# Notes on a minibinder for an ASCH domain-containing protein

The target was an ASCH domain-containing protein from Pseudomonadota.

Target sequence: MARIKALSIVAPGGSRIASGEKTLEVRRWRPNLGADEDLLIVENRCFLYRDGDIDPDGRAVAVVRISGVRAFTPNDIEAACASSYEDGWLAWEISHLRPIAKPFPAIAARKIYTLDVEDEFLREK

Starting binder: MKEITISVKLKDITNETLDKLAELAVDFNPSVGVFIFKLSDNERLRIEIDDDDKYVKLTKIIK

Predicted structure:
């Protein structure tokens, strides 16, 4: 059993992270996460708008780290797989990508939350 | 630039309504909680969810 921090990303953002296509995540807030802490990426389908919203049908697809947080710029749109840009948005630099060999069910929630997962589920491809 | 802003409590809006807005938006970024509607070449409606303030801000921008 491992206790791991998680971030939910609406499909197909999580799969794009797992494939390496998406190398930036865009948020208006900074992660409460150290650069050496692992972050589980949970892909879900329901938009989560407010505190307390959950999606029980999330799917864990990758483990990453966030190596830096900087201003999001128009040049970052492609790397973030984003559709637009506004001043004030933050780019989270994704690093240390470890796609999960067998993606597994996980509850999706807002912001950075914590899950307890079996160690064998986190095995890399 | 002229802006007209209305604030509505997030708890007074259903997720069903927010989903409908996301479907109708010309741009929706759920990671940042912003919906953009293009009303005309020089008019935009921005709907912005602010987690910390528990409000939804509707801003009409004429530019």
């Amino acid at each position: 059993m491992a206790r791991i921090k998680a971030l939910s990303i609406v499909a197909p953002g999580g799969s794009r992270i797992a494939s390496g296509e998406k190398t930036l995540e865009v948020r208006r807030w900074r992660p409460n996460l150290g650069a050496d802490e692992d972050l589980l990426i949970v892909e879900n389908r329901c938009f989560l708008y407010r505190d307390g919203d959950i999606d029980p049908d999330g799917r864990a697809v990758a483990v990453v780290r966030i190596s830096g947080v900087r201003a999001f710029t128009p040049n970052d749109i492609e790397a973030a797989c984003a559709s637009s840009y506004e001043d004030g948005w933050l780019a989270w630099e994704i690093s240390h990508l470890r796609p999960i060999a067998k993606p597994f069910p996980a509850i999706a929630a807002r912001k950075i939350y914590t899950l307890d997962v079996e160690d064998e589920f986190l095995r890399e491809k | 630039m002229k802006e007209i802003t209305i604030s509505v409590k997030l708890k007074d809006i259903t997720n069903e309504t927010l989903d409908k807005l996301a479907e109708l938006a010309v741009d929706f970024n759920p990671s940042v909680g912003v919906f953009i509607f293009k009303l005309s070449d020089n008019e935009r409606l921005r709907i912005e969810i602010d987690d910390d303030d528990k409000y939804v801000k509707l801003t009409k921008i004429i530019k």

All structures and binding effects here were predicted by a model, and experiments might show something different.

## The central strand and the loop facing target R110

The first design changed G to N at position 33, in the binder's third strand. The glycine had no assignable contacts, because the starting binder could not be placed reliably on the target. The design ranked far higher and became the parent. N33 hydrogen-bonded to the backbone of target L48, an anchor that probably helped settle the binder in one orientation.

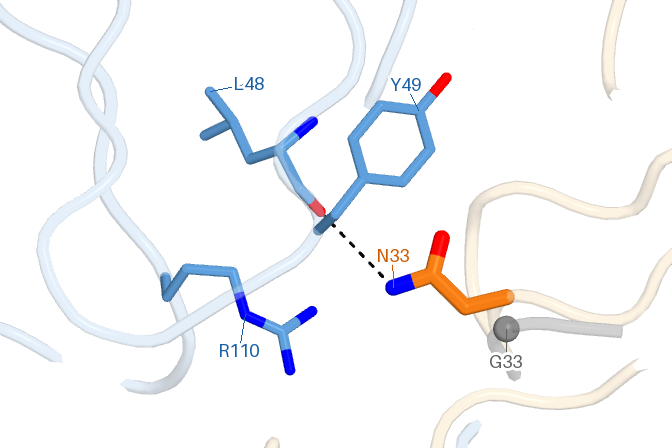
G to N at position 33 with target L48, Y49 and R110, showing the old residue in gray, the new in orange and the target's in blue. Dashes in these pictures mark polar contacts in a single prediction; the text counts only contacts that most of the models share.

Next came D to S at position 27 and D to G at position 53. Binder D27 had hydrogen-bonded to target S83, while binder D53 had touched target R50, bonded to the backbone of target D51 and formed a salt bridge with target R110. The design was superior by the score, and both changes were kept. S27 only grazed target S83 and S84, and G53 bonded backbone to backbone with target D51. Binder F28 and N29 gained hydrogen bonds to target S83 and S84, respectively. Smaller residues may have let the chains fit together better, though neither change was tested alone.

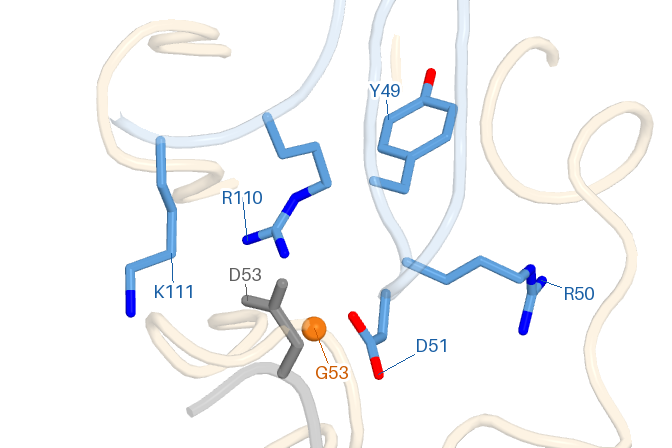
D to G at position 53, with target Y49, R50, D51, R110 and K111.

D to W at position 51 was paired with K to H at position 54. Binder D51 had formed a salt bridge with target R28, rested on target W29 and made a backbone hydrogen bond to target R110; binder K54 had touched target D51. This design was expected to be a far weaker binder and was dropped. W51 lay against target W29 and K111 but left R28, and H54 made no lasting contact. The lost charge pair was a plausible contributor.

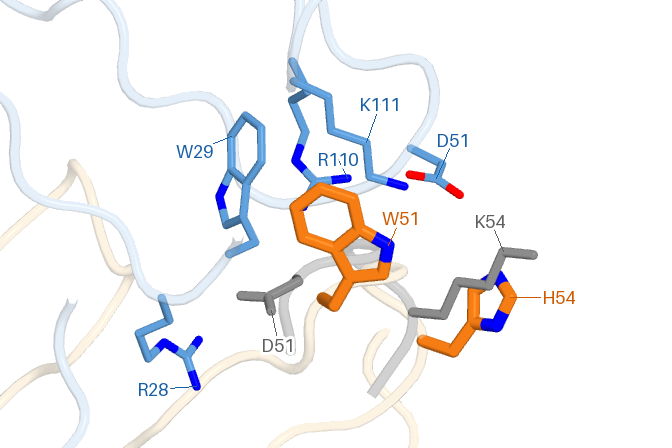
D to W at position 51 and K to H at position 54, with target R28, W29, D51, R110 and K111.

## Around target Y49 and R50

I to V at position 13 shortened a loop residue whose backbone bonded to target R50. The design ranked about level with the parent, which was retained. V13 kept the bond, as suits a contact made through the main chain.

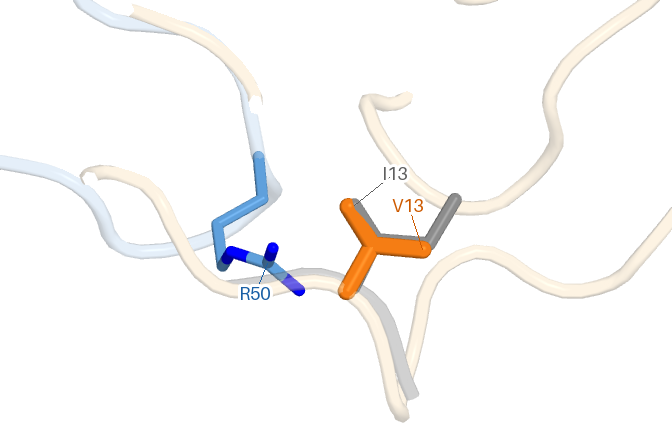
I to V at position 13, with target R50.

Another design changed I to V at position 49, in the fourth strand, where isoleucine had leaned on target Y49 and made a backbone hydrogen bond to target R28. By the model, it was about as likely to bind, and the parent stayed. Valine preserved both contacts, suggesting that the extra carbon added little.

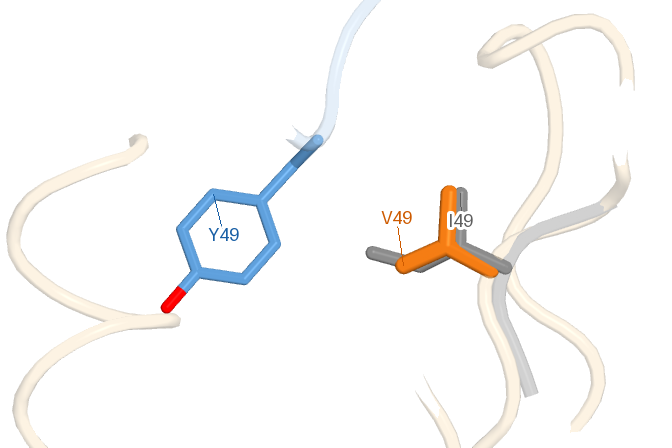
I to V at position 49, with target Y49.

L to V at position 18, V to A at position 34 and F to M at position 35 came together. Binder L18 and F35 had pressed against target Y49, with L18 also bonding to it through the backbone, and V34 had touched target W89. The design was far inferior by the score and was set aside. V18 still touched the tyrosine but lost the bond, A34 only brushed target R28 and W89, and M35 had no stable partner. Thinner hydrophobic packing against these aromatic rings was the likely cost.

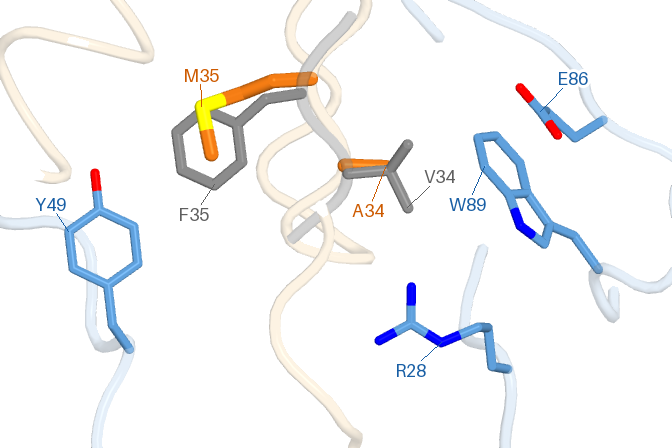
V to A at position 34 and F to M at position 35, with target R28, Y49, E86 and W89.

The next design combined L to Y at position 18, E to A at position 48 and D to N at position 52. In the parent, L18 held target Y49, E48 lay against target R28, and D52 paired with target K111 while making a backbone bond to target R110. It ranked far lower and was not kept. Y18 retained packing without the backbone bond, A48 scarcely reached the arginine, and N52 made only a hydrogen bond to target K111. Removing two negative charges beside a basic patch may have hurt, as may the bulkier residue at 18.

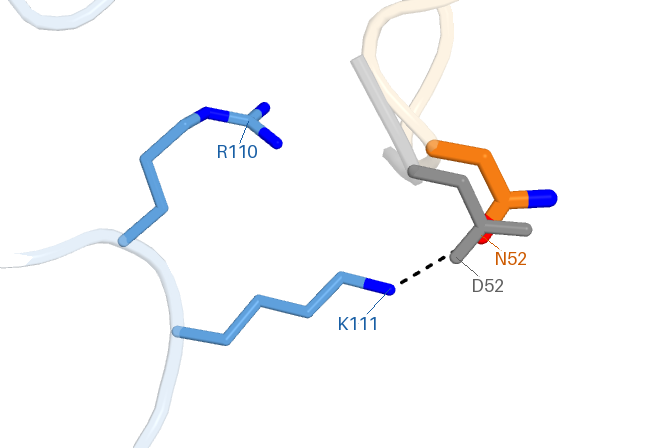
D to N at position 52, with target R110 and K111.

## Around target E86 and R28

I to T at position 4, I to K at position 36 and K to L at position 63 followed. Of the old residues, only I36 reached the target, lightly touching its E86. The design was expected to be a stronger binder and became the parent with all three changes. K36 formed a salt bridge with target E86 and hydrogen-bonded to the backbone of target Y85, while T4 and L63 made no persistent contact. The new polar contacts offered a likely explanation, although the lysine was not tested separately.

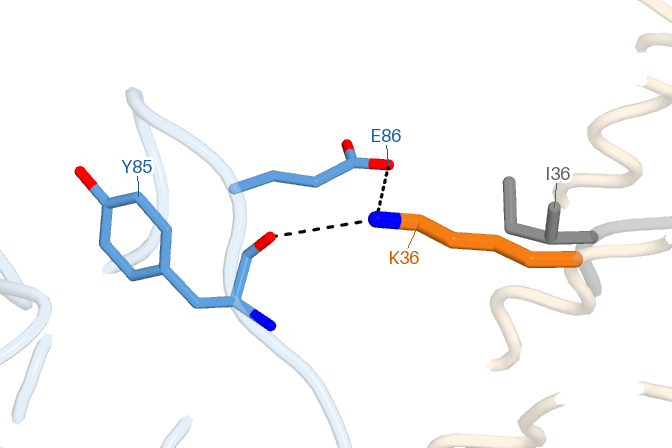
I to K at position 36, with target Y85 and E86.

V to L at position 32 was tried with E to K at position 48. Binder V32 had nestled among target V26, R27, R28 and W89, with a backbone bond to that R28, which binder E48 also touched. The model made this design far less likely to bind, and it was discarded. L32 kept its neighbors but lost the bond. K48 paired with target E86 but put a positive charge near target R28. Repulsion, crowding by leucine or both could have been responsible.

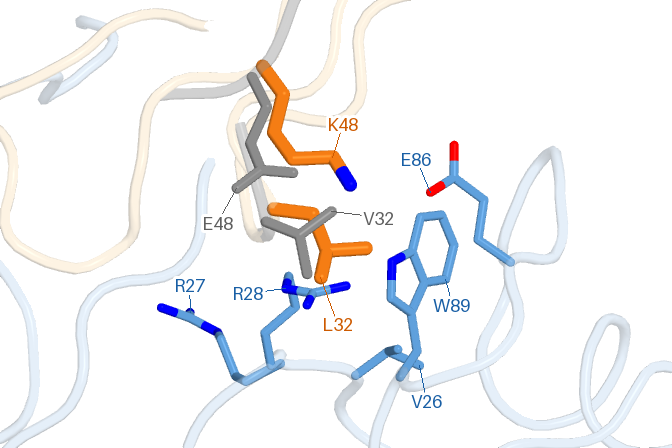
V to L at position 32 and E to K at position 48, with target V26, R27, R28, E86 and W89.

Another design carried N to L at position 29, K to R at position 36 and D to Y at position 51. Binder N29 had touched target W89, K36 had held target Y85 and E86, and binder D51 had engaged target R28, W29 and R110. It was far inferior by the score, so the parent stood. No reliable placement emerged to explain this, although the acid facing target R28 had again given way to an aromatic ring.

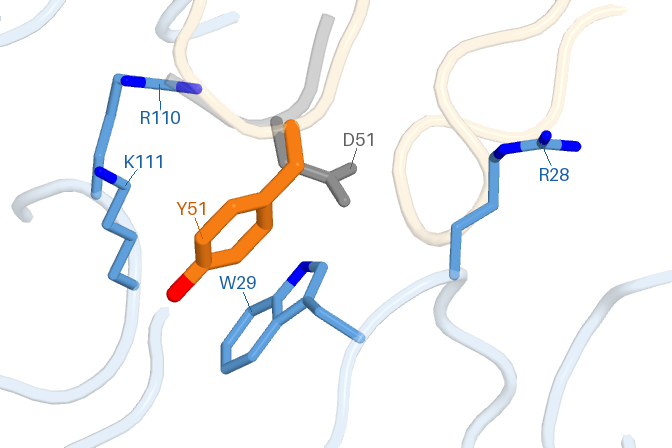
D to Y at position 51, with target R28, W29, R110 and K111.

V to E at position 32 came with R to Y at position 46 and D to E at position 52. Binder V32 had sat between target V26 to R28 and W89, while R46 and D52 had formed salt bridges with target E86 and K111, respectively. The design ranked far lower and was dropped. Its position on the target was uncertain. A charge in the snug valine site and the loss of the arginine were both possible causes.

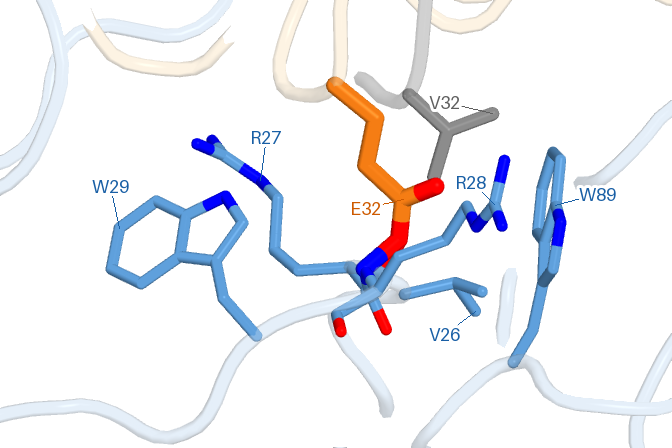
V to E at position 32, with target V26, R27, R28, W29 and W89.

## The target loops carrying Y49 and E86

L to V at position 18 was then combined with G to H at position 53. Binder L18 had held target Y49, and G53 had bonded to the backbone of target D51. A far weaker binder was predicted, and neither change was kept. The model found no dependable arrangement, so contacts could not apportion the loss.

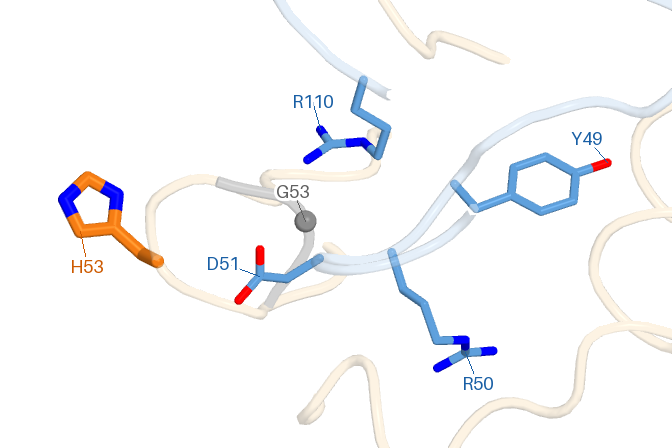
G to H at position 53, laid onto the parent's pose, with target Y49, R50, D51 and R110.

T to I at position 4, N to G at position 33 and K to I at position 36 restored three starting residues. T4 had lacked a regular partner, N33 had bonded to target L48, and K36 had engaged target Y85 and E86. The design ranked far below the parent, which remained. G33 merely grazed target F47, neither isoleucine held the target, and binder N15 and D19 lost contacts with target Y49. Removing two polar anchors together probably loosened the wider interface.

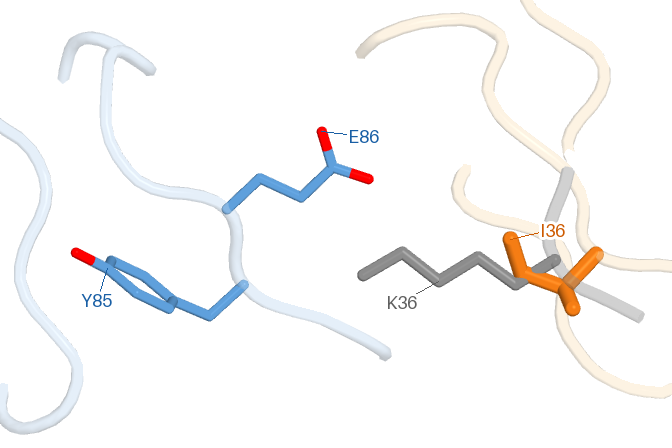
K to I at position 36, with target Y85 and E86.

K to Y at position 36 alone replaced the lysine that bonded to target Y85 and E86. The design was comparable by the score, and lysine stayed. Y36 rested on target S84 and E86 and hydrogen-bonded to the latter, suggesting that a neutral donor with some packing could stand in for the salt bridge.

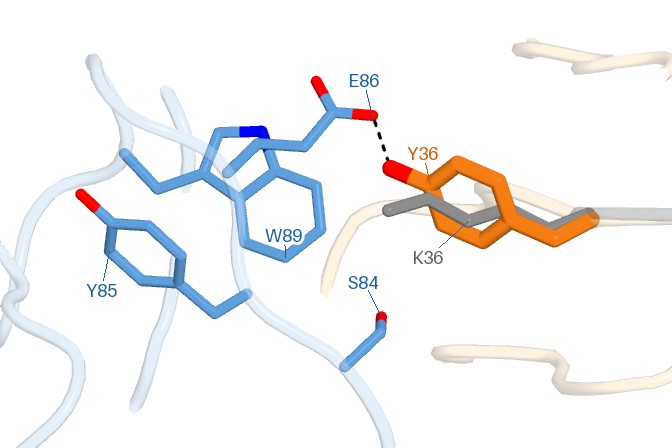
K to Y at position 36, with target S84, Y85, E86 and W89.

G to N at position 53 added a side chain where glycine had bonded backbone to backbone with target D51. By the model, the design was less likely to bind, and it was not adopted. N53 touched target R50 and D51 and bonded to the latter's backbone. However, binder N33 lost its bond to target L48, and binder D51 lost target W29 and R110. Accommodating the side chain seemed to displace other contacts.

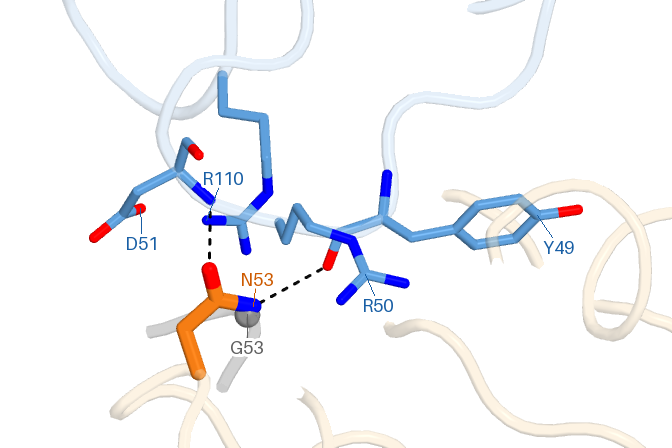
G to N at position 53, with target Y49, R50, D51 and R110.

D to F at position 19, N to I at position 29 and G to Y at position 53 were made together. Binder D19 had touched and hydrogen-bonded to target Y49, N29 had rested on target W89, and G53 had bonded to target D51. The design was far inferior by the score and was set aside. It could not be placed with confidence, leaving lost polar contacts and bulk at 53 as untested explanations.

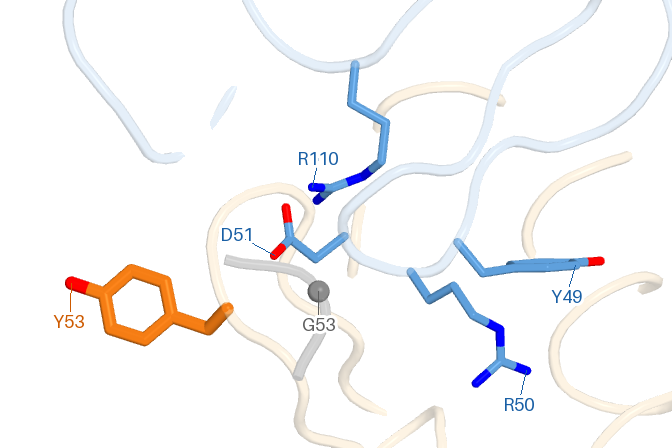
G to Y at position 53, laid onto the parent's pose, with target Y49, R50, D51 and R110.

## The interface as a whole

The best design carried T4, S27, N33, K36, G53 and L63. It ranked far higher than the start and had a confidently predicted interface.

Its sequence: MKETTISVKLKDITNETLDKLAELAVSFNPSVNVFKFKLSDNERLRIEIDDDGKYVKLTKIIL

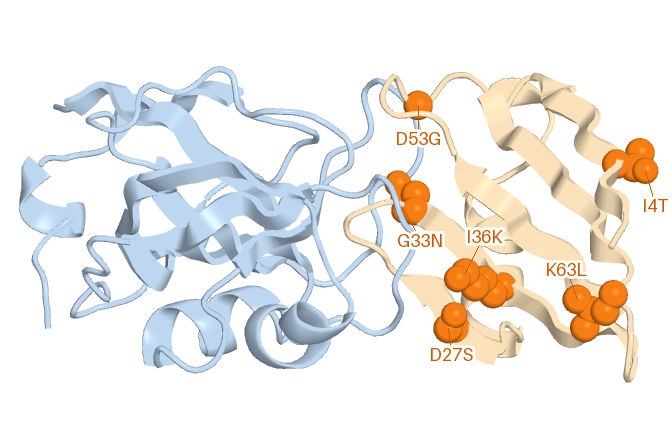
The whole complex, with the target pale blue, the binder pale orange and side chains that differ from the start as orange spheres.

The predictions favored close hydrophobic packing surrounded by polar anchors. Binder L18 and F28, with isoleucine or valine at 49, covered target Y49, while valines at 32 and 34 met target W89. Asparagine at 33, reaching the backbone of target L48, gave the clearest gain from a single change. Acidic binder residues at 48, 51 and 52 suited the basic patch of target R28, R110 and K111. Target E86 was matched by binder R46 and a hydrogen-bond donor at 36, either lysine or tyrosine. Glycine was preferred at binder position 53.

The predictions argued against a side chain at 53. On the less certain evidence of combined changes, they also disfavored aromatic residues at binder position 51, positive charge near target R28, a larger or charged residue at 32, and resizing the hydrophobic residues at 18, 34 and 35.